# A nanobody against a carboxymuconolactone decarboxylase-like protein

The starting design is a nanobody modelled on a largely helical face of its target, a carboxymuconolactone decarboxylase-like domain-containing protein from leotiomyceta. All structures, gains and losses here are computational estimates, not measurements.

Target: MSAPTKTQNCLVPYVDIDAVPAEVAAAITHLPYRRNIFYLLGHSHGSFPRLMSVYANFFDGTRRILPLLDWQLVVLRISAALDAEYEWDVNAPVARINGMPEEKFAALKRSAGGGAEALAKEASFTERDRAILQLVDEQLATYTNTEKTVQQAKKLMTVEELVEVYIVLGVYALIARITKGLRIDLDGEIPGLEEHLNKVVTRD

Starting design: EVQLVESGGGLVQAGGSLRLSCVASGITIEDSFMAWYRQPPGNERDWVATILGGITNYADSVKGRFTVSRDNAKNTLYLQMNSLEPEDTATYYCWDILNNIWGQGTLVTVSS

Backbone model:
């Protein structure tokens, strides 16, 4: 696989895969398709291979604590709330292939920034969805959560799931920050993407 | 301390099959970011495959012919090599990517 050849908007060059340590190159090419985000994060030789391991755990249904669609709900909410187009484009296909209803995508965008009242108006969200989204929305706005929000979430998920919501939030907000901050270029069409995603993102 | 020991190499005729093993100690293969590399005689090491979690990926030259798998009970990584060609002749290494530990390698010779 060759490196991306088209830097249009990105404020830094994408990594030259032939010029990085072998462990960085291995992490960039671990998936059977190319993503600009890996060539961007790959500048951090020490951190990126380990970050790739963290993201790979969420792809693996045997290791992921959150159900696949809850993981994707968090990621897509971050993307909607922070207007992170790259992250939305990367993750919406994963959610769609795995059965997220089309109305829920619209609801995620429509209700971002509208608080608990906006969440309550969206019929497509379950009680569990609203608990997850309230956690995410508060975190993005205030960097903490009210006790009420946490106690409601505890009624609807395990402690392990709750902690994983925060982990997903942190590591995917990282993606939103770097992609927006450095103005990442969209990946364009990826041949066979749906087939690739079915192989690499495994169900619960 | 992490140690990786490859085995299963040998002489095989073109079209044949071999299964290489990489026995690990000091790590748990199931949790590890691992790779297979090969070094043809007189050449640099070339990537063959990676595995992390349930995800595997392969070099184009071996796709459809080679398969990586694990036996977690034996803490062993495997490389199943089918439809071998003379161009597959190389010393094969397993690599623990994040610890940067290589095995000593196992020689595969494919005769025409």
């Amino acid at each position: 696989m060759s490196a991306p050849t088209k830097t249009q908007n990105c404020l830094v060059p994408y990594v030259d895969i032939d010029a990085v340590p072998a462990e960085v190159a291995a992490a960039i090419t671990h998936l059977p398709y190319r993503r600009n985000i890996f060539y961007l994060l790959g500048h951090s030789h020490g951190s990126f291979p380990r970050l790739m391991s963290v993201y790979a755990n969420f792809f693996d249904g045997t290791r992921r604590i959150l159900p696949l669609l809850d993981w994707q709900l968090v990621v897509l909410r971050i993307s909607a709330a922070l207007d992170a187009e790259y992250e939305w484009d990367v993750n919406a296909p994963v959610a769609r292939i795995n059965g997220m209803p089309e109305e829920k995508f619209a609801a995620l965008k429509r209700s971002a920034g509208g608080g608990a009242e906006a969440l309550a108006k969206e019929a497509s969200f379950t009680e569990r969805d609203r608990a997850i989204l309230q956690l995410v929305d508060e975190q993005l706005a205030t960097y903490t959560n009210t006790e009420k929000t946490v106690q409601q979430a505890k009624k609807l998920m395990t402690v392990e799931e709750l902690v994983e919501v925060y982990i997903v939030l942190g590591v995917y907000a990282l993606i939103a920050r770097i992609t927006k901050g450095l103005r990442i270029d969209l990946d364009g069409e990826i041949p066979g993407l749906e087939e690739h995603l079915n192989k690499v993102v495994t169900r619960d | 301390e992490v140690q990786l020991v490859e085995s299963g190499g040998g002489l095989v005729q073109a079209g044949g099959s071999l299964r290489l093993s990489c026995v690990a100690s000091g790590i748990t293969i199931e949790d590890s970011f691992m790779a297979w590399y090969r070094q043809p005689p007189g050449n640099e090491r070339d990537w063959v495959a990676t595995i992390l979690g349930g995800i595997t990926n392969y070099a184009d030259s071996v796709k459809g012919r080679f398969t990586v798998s694990r036996d977690n009970a034996k803490n062993t990584l495997y490389l199943q090599m089918n439809s071998l060609e003379p161009e597959d002749t190389a010393t094969y290494y397993c690599w623990d990517i994040l610890n940067n530990i290589w095995g000593q390698g196992t020689l595969v010779t494919v005769s025409s």

Numbering is sequential along each chain, and residues are the binder's unless assigned to the target. In CDR1, Glu30 and Asp31 engage target Arg63, while Phe33 rests on target Ala26, Ala27 and His30. CDR2 gathers around that histidine, and CDR3 lies against target Ala22, Glu23, Pro49 and Arg50. Each step modifies the current lead, initially this design.

## The loops around target His30 and Arg50

Step 1. On this prediction, D31E with L52S would make binding weaker. Asp31 forms a salt bridge with target Arg63, and Leu52 touches target His30, Ser53 and Ala56. Glutamate keeps the charge, whereas serine gives up nonpolar surface. That is a plausible cost, but the variant has no reliable pose to confirm it.

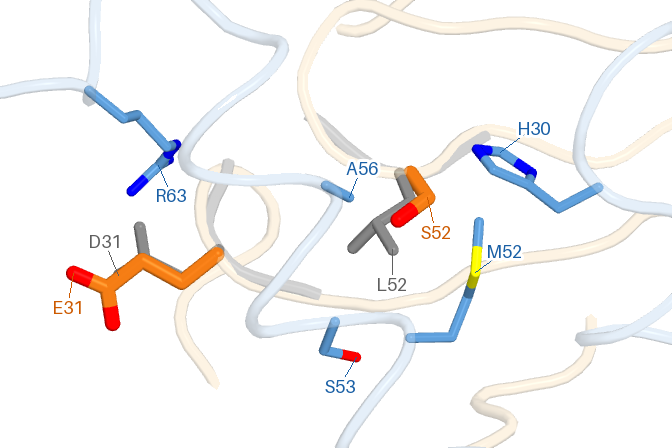
D31E and L52S overlaid on the lead's pose, with old side chains gray, new ones orange and target residues, including His30 and Arg63, blue. Dashes in these pictures mark polar contacts in a single prediction; some don't hold up in repeat predictions, and the text doesn't count them.

Step 2. For F33P with L98F, the model expects binding to fall. Proline removes the ring lying on target Ala26, Ala27 and His30, and may strain the backbone. Phenylalanine adds bulk where Leu98 meets target Pro49 and Arg50. The new contacts are uncertain.

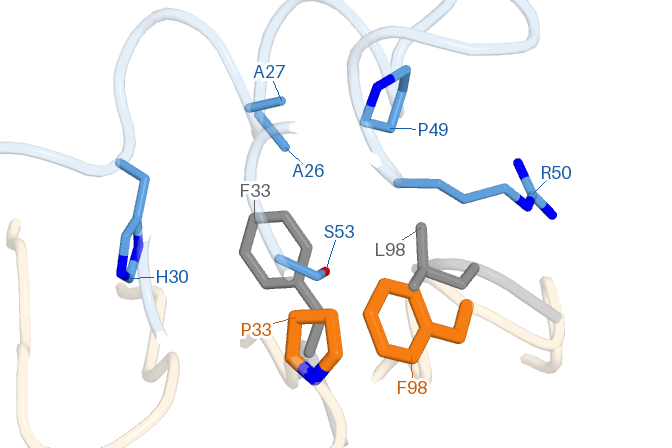
F33P and L98F overlaid on the lead's pose near target Ala27, His30, Pro49 and Arg50.

Step 3. When F33W and G53A are introduced, the predicted complex is weaker. Gly53 only grazes target Asp60, while Phe33 already lies against a helix, where tryptophan may be too large. The variant cannot be placed confidently, and the two effects are not separated.

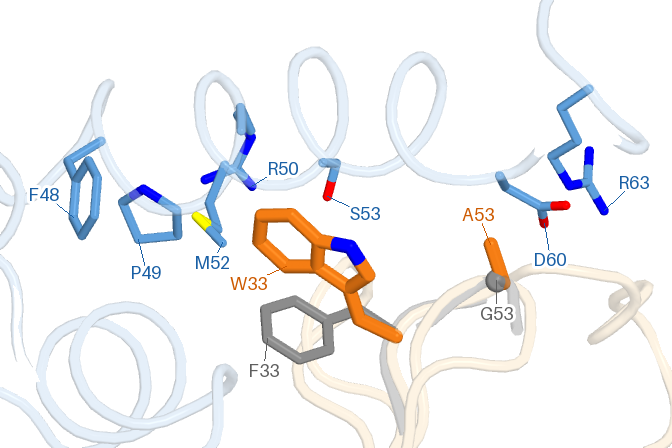
F33W and G53A superimposed on the lead's pose, with target Met52, Ser53 and Asp60.

Step 4. G54D with I55F is computed to be unfavorable. Gly54 brushes target Asp60, and Ile55 sits among target His30, Leu31, Phe59 and Val200. No dependable pose emerges, but repulsion between the two aspartates is a reasonable suspicion.

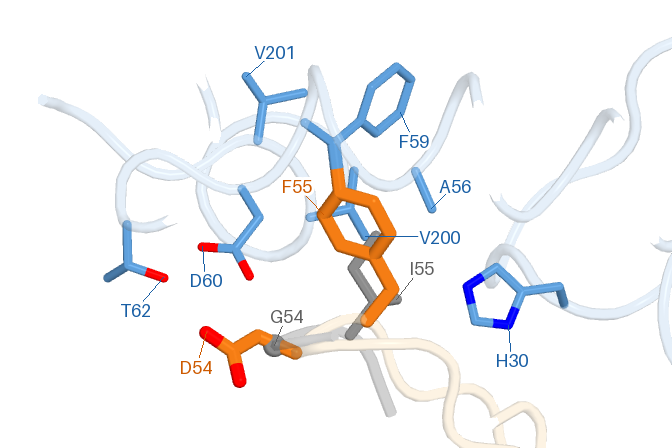
G54D and I55F beside target Phe59, Asp60 and Val200.

Step 5. In our computational screen, L52P, G54S and L98H together are predicted to weaken binding. Both leucines supply nonpolar packing in the current lead. Proline could distort CDR2, and histidine is a more polar partner for target Pro49, though the resulting geometry is unresolved.

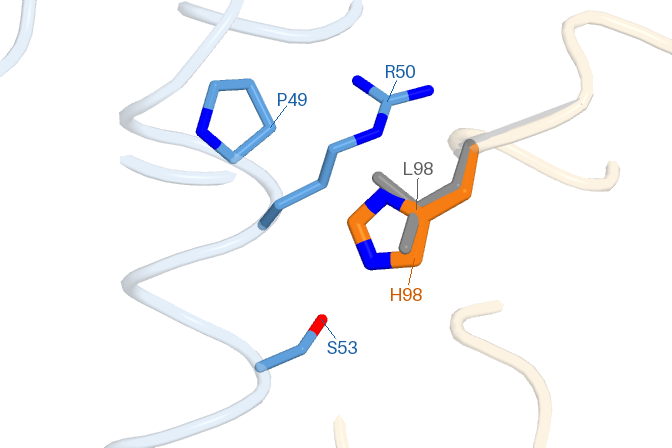
L98H laid onto the lead's pose by target Pro49, Arg50 and Ser53.

Step 6. On this prediction, I55L, I97N and L98T would loosen binding. Ile97 rests against target Glu23, and Leu98 against target Pro49 and Arg50. Polar replacements may cover these surfaces less well, while Leu55 reshapes a hydrophobic contact. The model offers no firm placement.

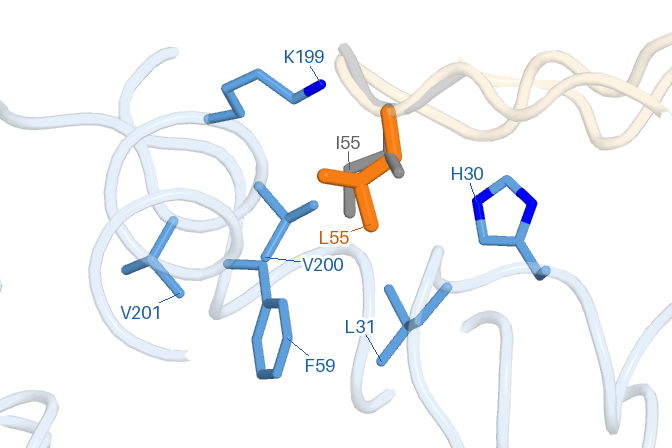
I55L overlaid on the lead's pose among target His30, Leu31, Phe59 and Val200.

Step 7. For L52V, W95L and L98R, the model expects binding to drop. Two packing side chains shrink, including Trp95, which covers target Ala22 and Glu23. Arginine also brings like charge toward target Arg50. Any of these could hurt, and the pose remains unsettled.

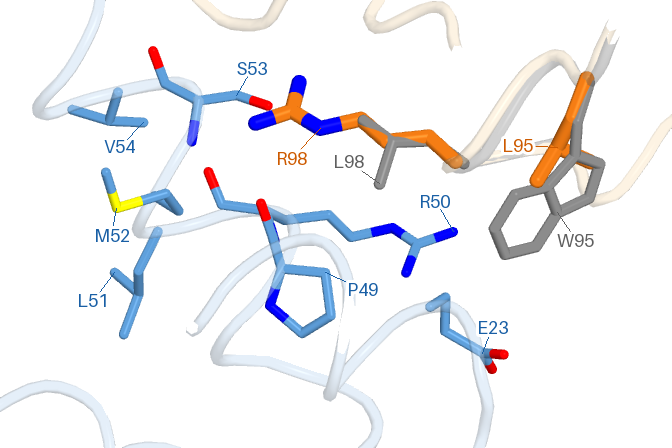
W95L and L98R superimposed on the lead's pose near target Glu23, Pro49 and Arg50.

Step 8. With F33L, T50S and L98F introduced, the modelled complex is weaker. Target His30 receives packing from Phe33 and a hydrogen bond from Thr50. Serine keeps the hydroxyl, but losing a methyl and a ring may loosen this site. The replacements' contacts cannot be read reliably.

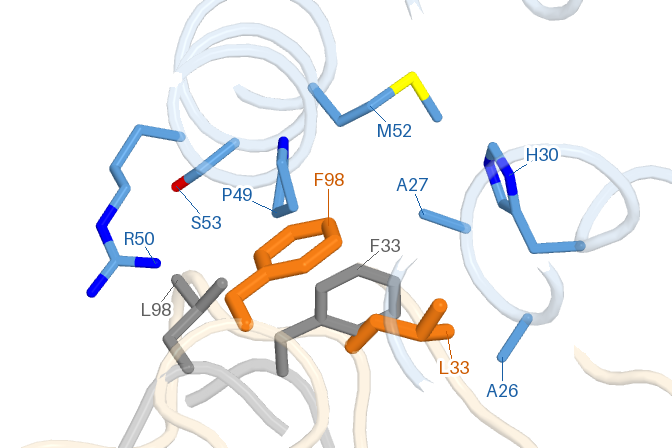
F33L and L98F with target Ala26, Ala27, His30, Pro49 and Arg50.

Step 9. F33M, I55Q and N57Q are predicted to be unfavorable together. Gln55 puts an amide at a mostly hydrophobic site, and the longer Gln57 may miss Asn57's hydrogen bond to the backbone of target Thr29. Without a trustworthy pose, both remain inferences. The starting design is still the current lead.

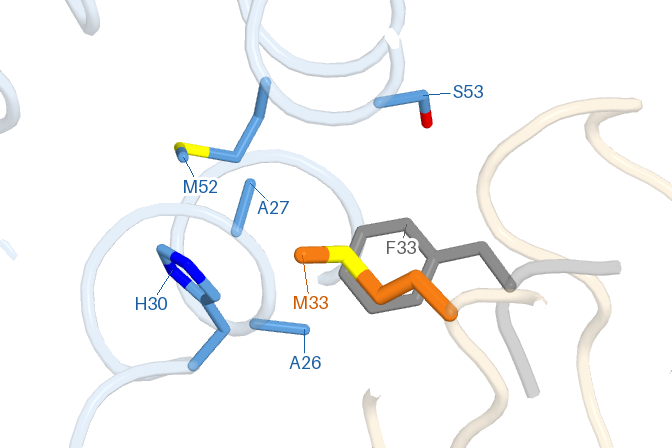
F33M near target Ala26, Ala27, His30 and Met52.

## CDR2 and the surface from target Leu31 to Phe59

Step 10. In our screen, G54V with I55F is predicted to strengthen binding greatly, and the variant becomes the current lead. Where glycine hardly reached the target, Val54 packs against target Phe59, Asp60 and Val200. Phe55 keeps target Phe59 and Val200 but trades target His30 and Leu31 for Ala56.

The pose shifts. Phe33 and Leu52 leave target His30, framework Tyr37 hydrogen-bonds to it, and Glu30 exchanges its backbone hydrogen bond to target Arg63 for packing and a salt bridge. The step 4 variant differs only at position 54, so valine is favored over aspartate beside Phe55, probably because it extends the hydrophobic patch without adding charge.

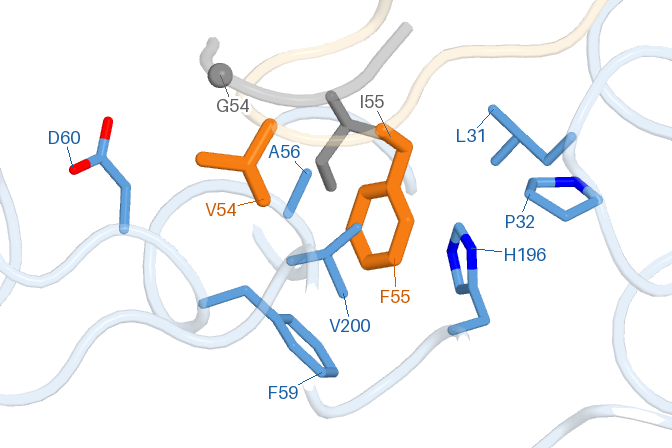
G54V and I55F with target Ala56, Phe59, Asp60 and Val200.

Step 11. On this prediction, D31L, G53A and N57G would make binding stronger, and all three carry forward. Ala53 gains a contact with target Ala56. However, binder Leu31 gives up the salt bridge to target Arg63, Gly57 loses hydrogen bonds to the backbone of target His30 and Leu31, and Asn100 leaves target Glu23. The contacts do not readily explain the gain. G53A also appears in step 3, so any benefit from it may depend on its neighbors.

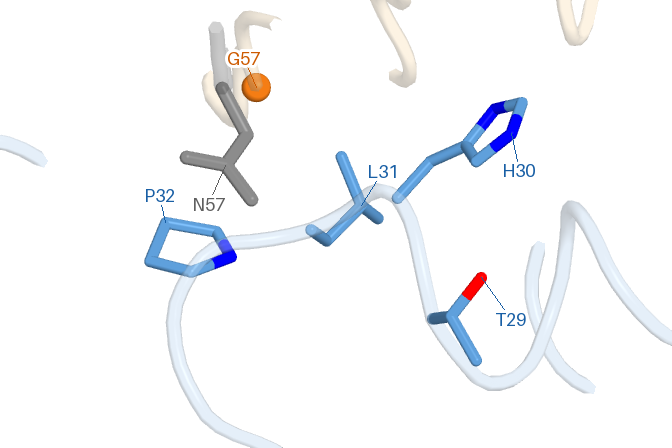
N57G beside target Thr29, His30, Leu31 and Pro32.

Step 12. For F33M, L52V and V54N, the model expects binding to fall sharply. Leu52 now spans target Leu31, Met52, Ser53 and Ala56, a reach valine may lack. Asparagine makes position 54 polar beside target Phe59 and Val200, and methionine removes the ring on target Ala27. No convincing pose results.

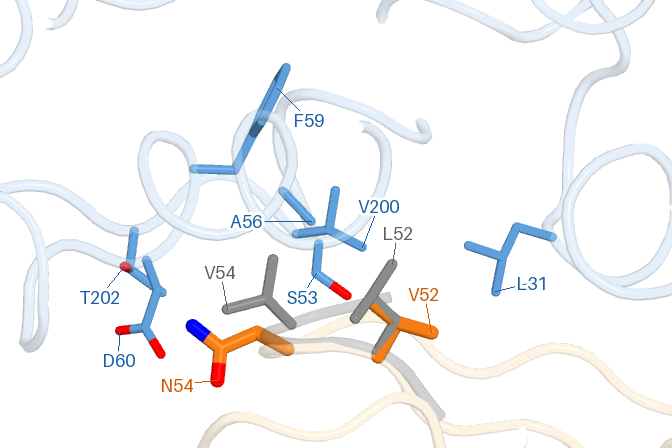
L52V and V54N overlaid on the lead's pose near target Leu31, Ala56, Phe59 and Val200.

## Polar contacts at target His30 and Arg63

Step 13. When E30Q, T50Q and I97K are introduced, the predicted complex is much weaker. Glu30 only skims target Arg63 in the current lead, whereas Thr50 both touches and hydrogen-bonds to target His30, where glutamine may be too long. Lys97 could in principle pair with target Glu23, but no reliable structure supports that.

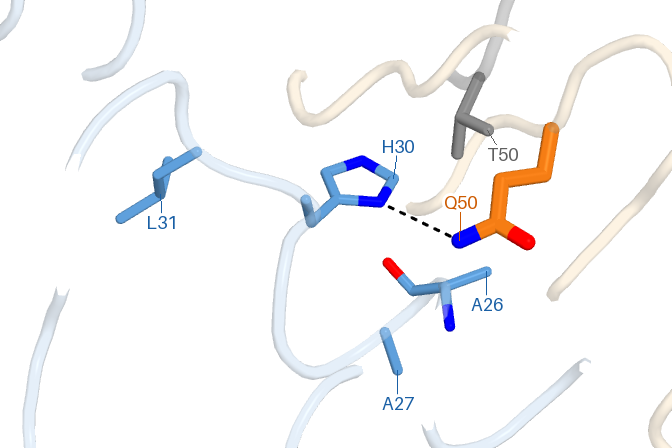
T50Q beside target Ala27, His30 and Leu31.

Step 14. L31D, S32G and M34L are computed to be favorable, giving a new current lead. Asp31 restores the salt bridge to target Arg63, which leucine scarcely reached. This is the most visible explanation, although positions 32 and 34, with no steady target contact before or after, may help by shaping CDR1.

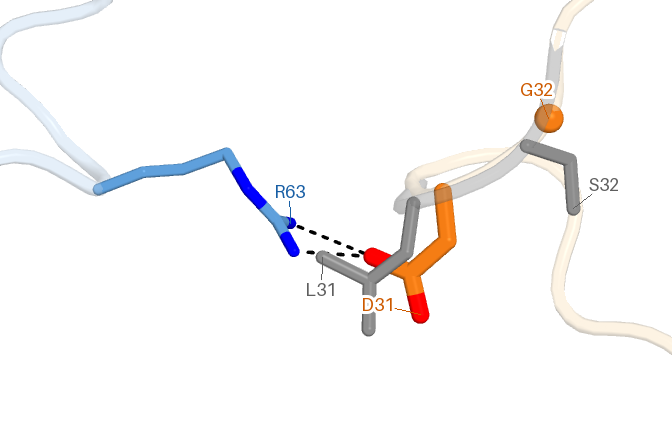
L31D and S32G with target Arg63.

## The aromatic contacts of CDR1 and CDR2

Step 15. In our screen, L52M, F55Y and G57S are predicted to weaken binding greatly. Phe55 lies among target Leu31, Ala56, Phe59 and Val200, where a tyrosine hydroxyl might be buried without a partner. Methionine could also disturb the adjoining Leu52 packing. The variant's placement is uncertain.

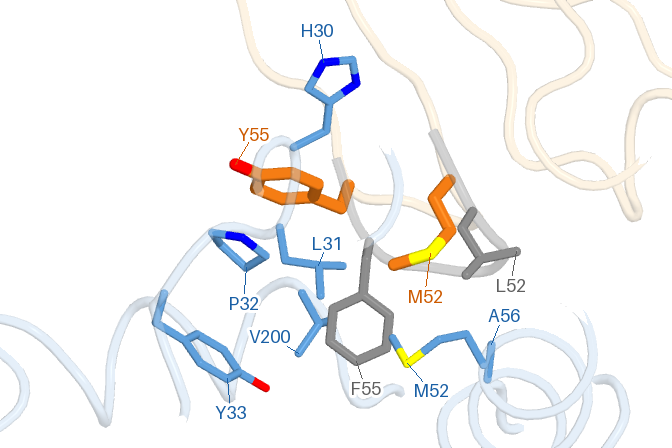
L52M and F55Y near target Leu31, Met52, Ala56 and Val200.

Step 16. On this prediction, F33W with F55R would make binding far weaker. Arginine brings charge to Phe55's nonpolar site, and tryptophan may crowd target Ala27 and Met52, which Phe33 now touches. The model settles on no clear pose.

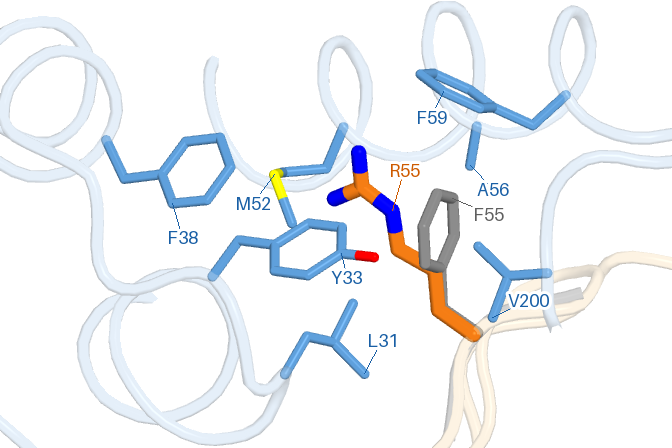
F55R laid onto the lead's pose among target Leu31, Ala56, Phe59 and Val200.

Step 17. For F33Y with L98P, the model expects binding to decline. Tyr33 keeps the packing and adds a hydrogen bond to the backbone of target Ala27. Asn99 and Asn100 also gain contacts, with target Arg50 and Glu23 respectively. Pro98 still touches target Pro49 and Arg50, but Leu98's backbone hydrogen bond to that arginine disappears, consistent with proline lacking an amide hydrogen. This loss may outweigh the additions.

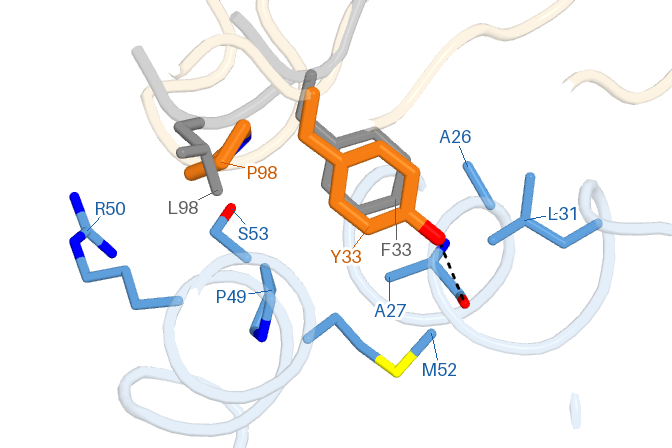
F33Y and L98P with target Ala27, Pro49, Arg50 and Met52.

Step 18. With L34M, F55I and I97V introduced, the modelled complex is weaker. Ile55 keeps Phe55's partners and adds target Pro32, Val97 still meets target Glu23, and position 34 stays off the interface. Elsewhere, Phe33 and Asp31 gain packing, but Val54 loses target Val200 and Asp31 approaches the like charge of target Asp60. These last two effects may explain the decline.

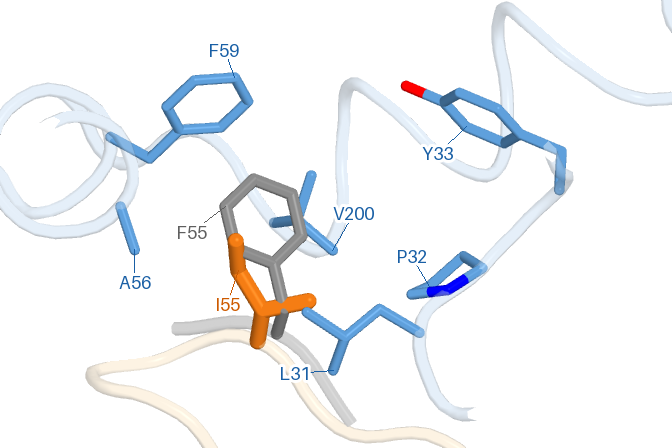
F55I among target Leu31, Pro32, Ala56, Phe59 and Val200.

## The whole interface

The best design comes from step 14 and carries S32G, M34L, G53A, G54V, I55F and N57G. Its interface is confidently modelled, and it is predicted to bind far better than the start.

Final design: EVQLVESGGGLVQAGGSLRLSCVASGITIEDGFLAWYRQPPGNERDWVATILAVFTGYADSVKGRFTVSRDNAKNTLYLQMNSLEPEDTATYYCWDILNNIWGQGTLVTVSS

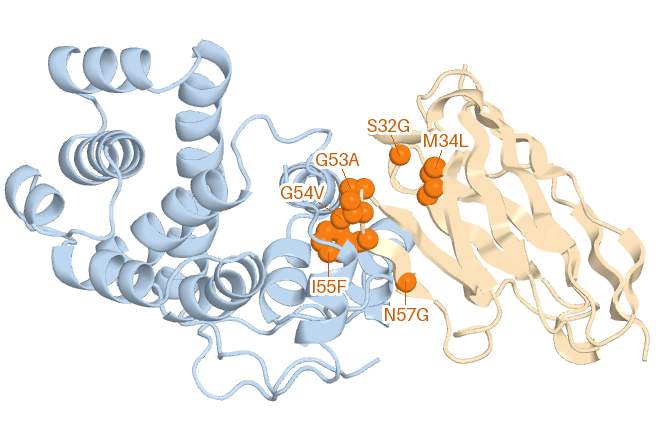
The final complex, with the target pale blue, the binder pale orange and side chains that differ from the start as orange spheres.

The predictions favor a hydrophobic CDR2, with Leu52, a small Ala53, a branched Val54 and an aromatic Phe55 covering target Leu31, Ala56, Phe59 and Val200. Around it, Tyr37, Trp47 and Thr50 hydrogen-bond to target His30, and acidic residues at 30 and 31 pair with target Arg63. Phe33 covers target Ala27 and Met52. Trp95, Ile97 and Leu98 supply nonpolar packing from CDR3, with a backbone hydrogen bond from Leu98 to target Arg50.

The predictions disfavor polar or charged side chains at 54 and 55, and every variant that replaces Phe33, Thr50, Leu52, Ile97 or Leu98. Because the changes come in groups, these cautions apply most firmly to the combinations tried. The cleanest single preference is for valine over aspartate at position 54, beside target Asp60.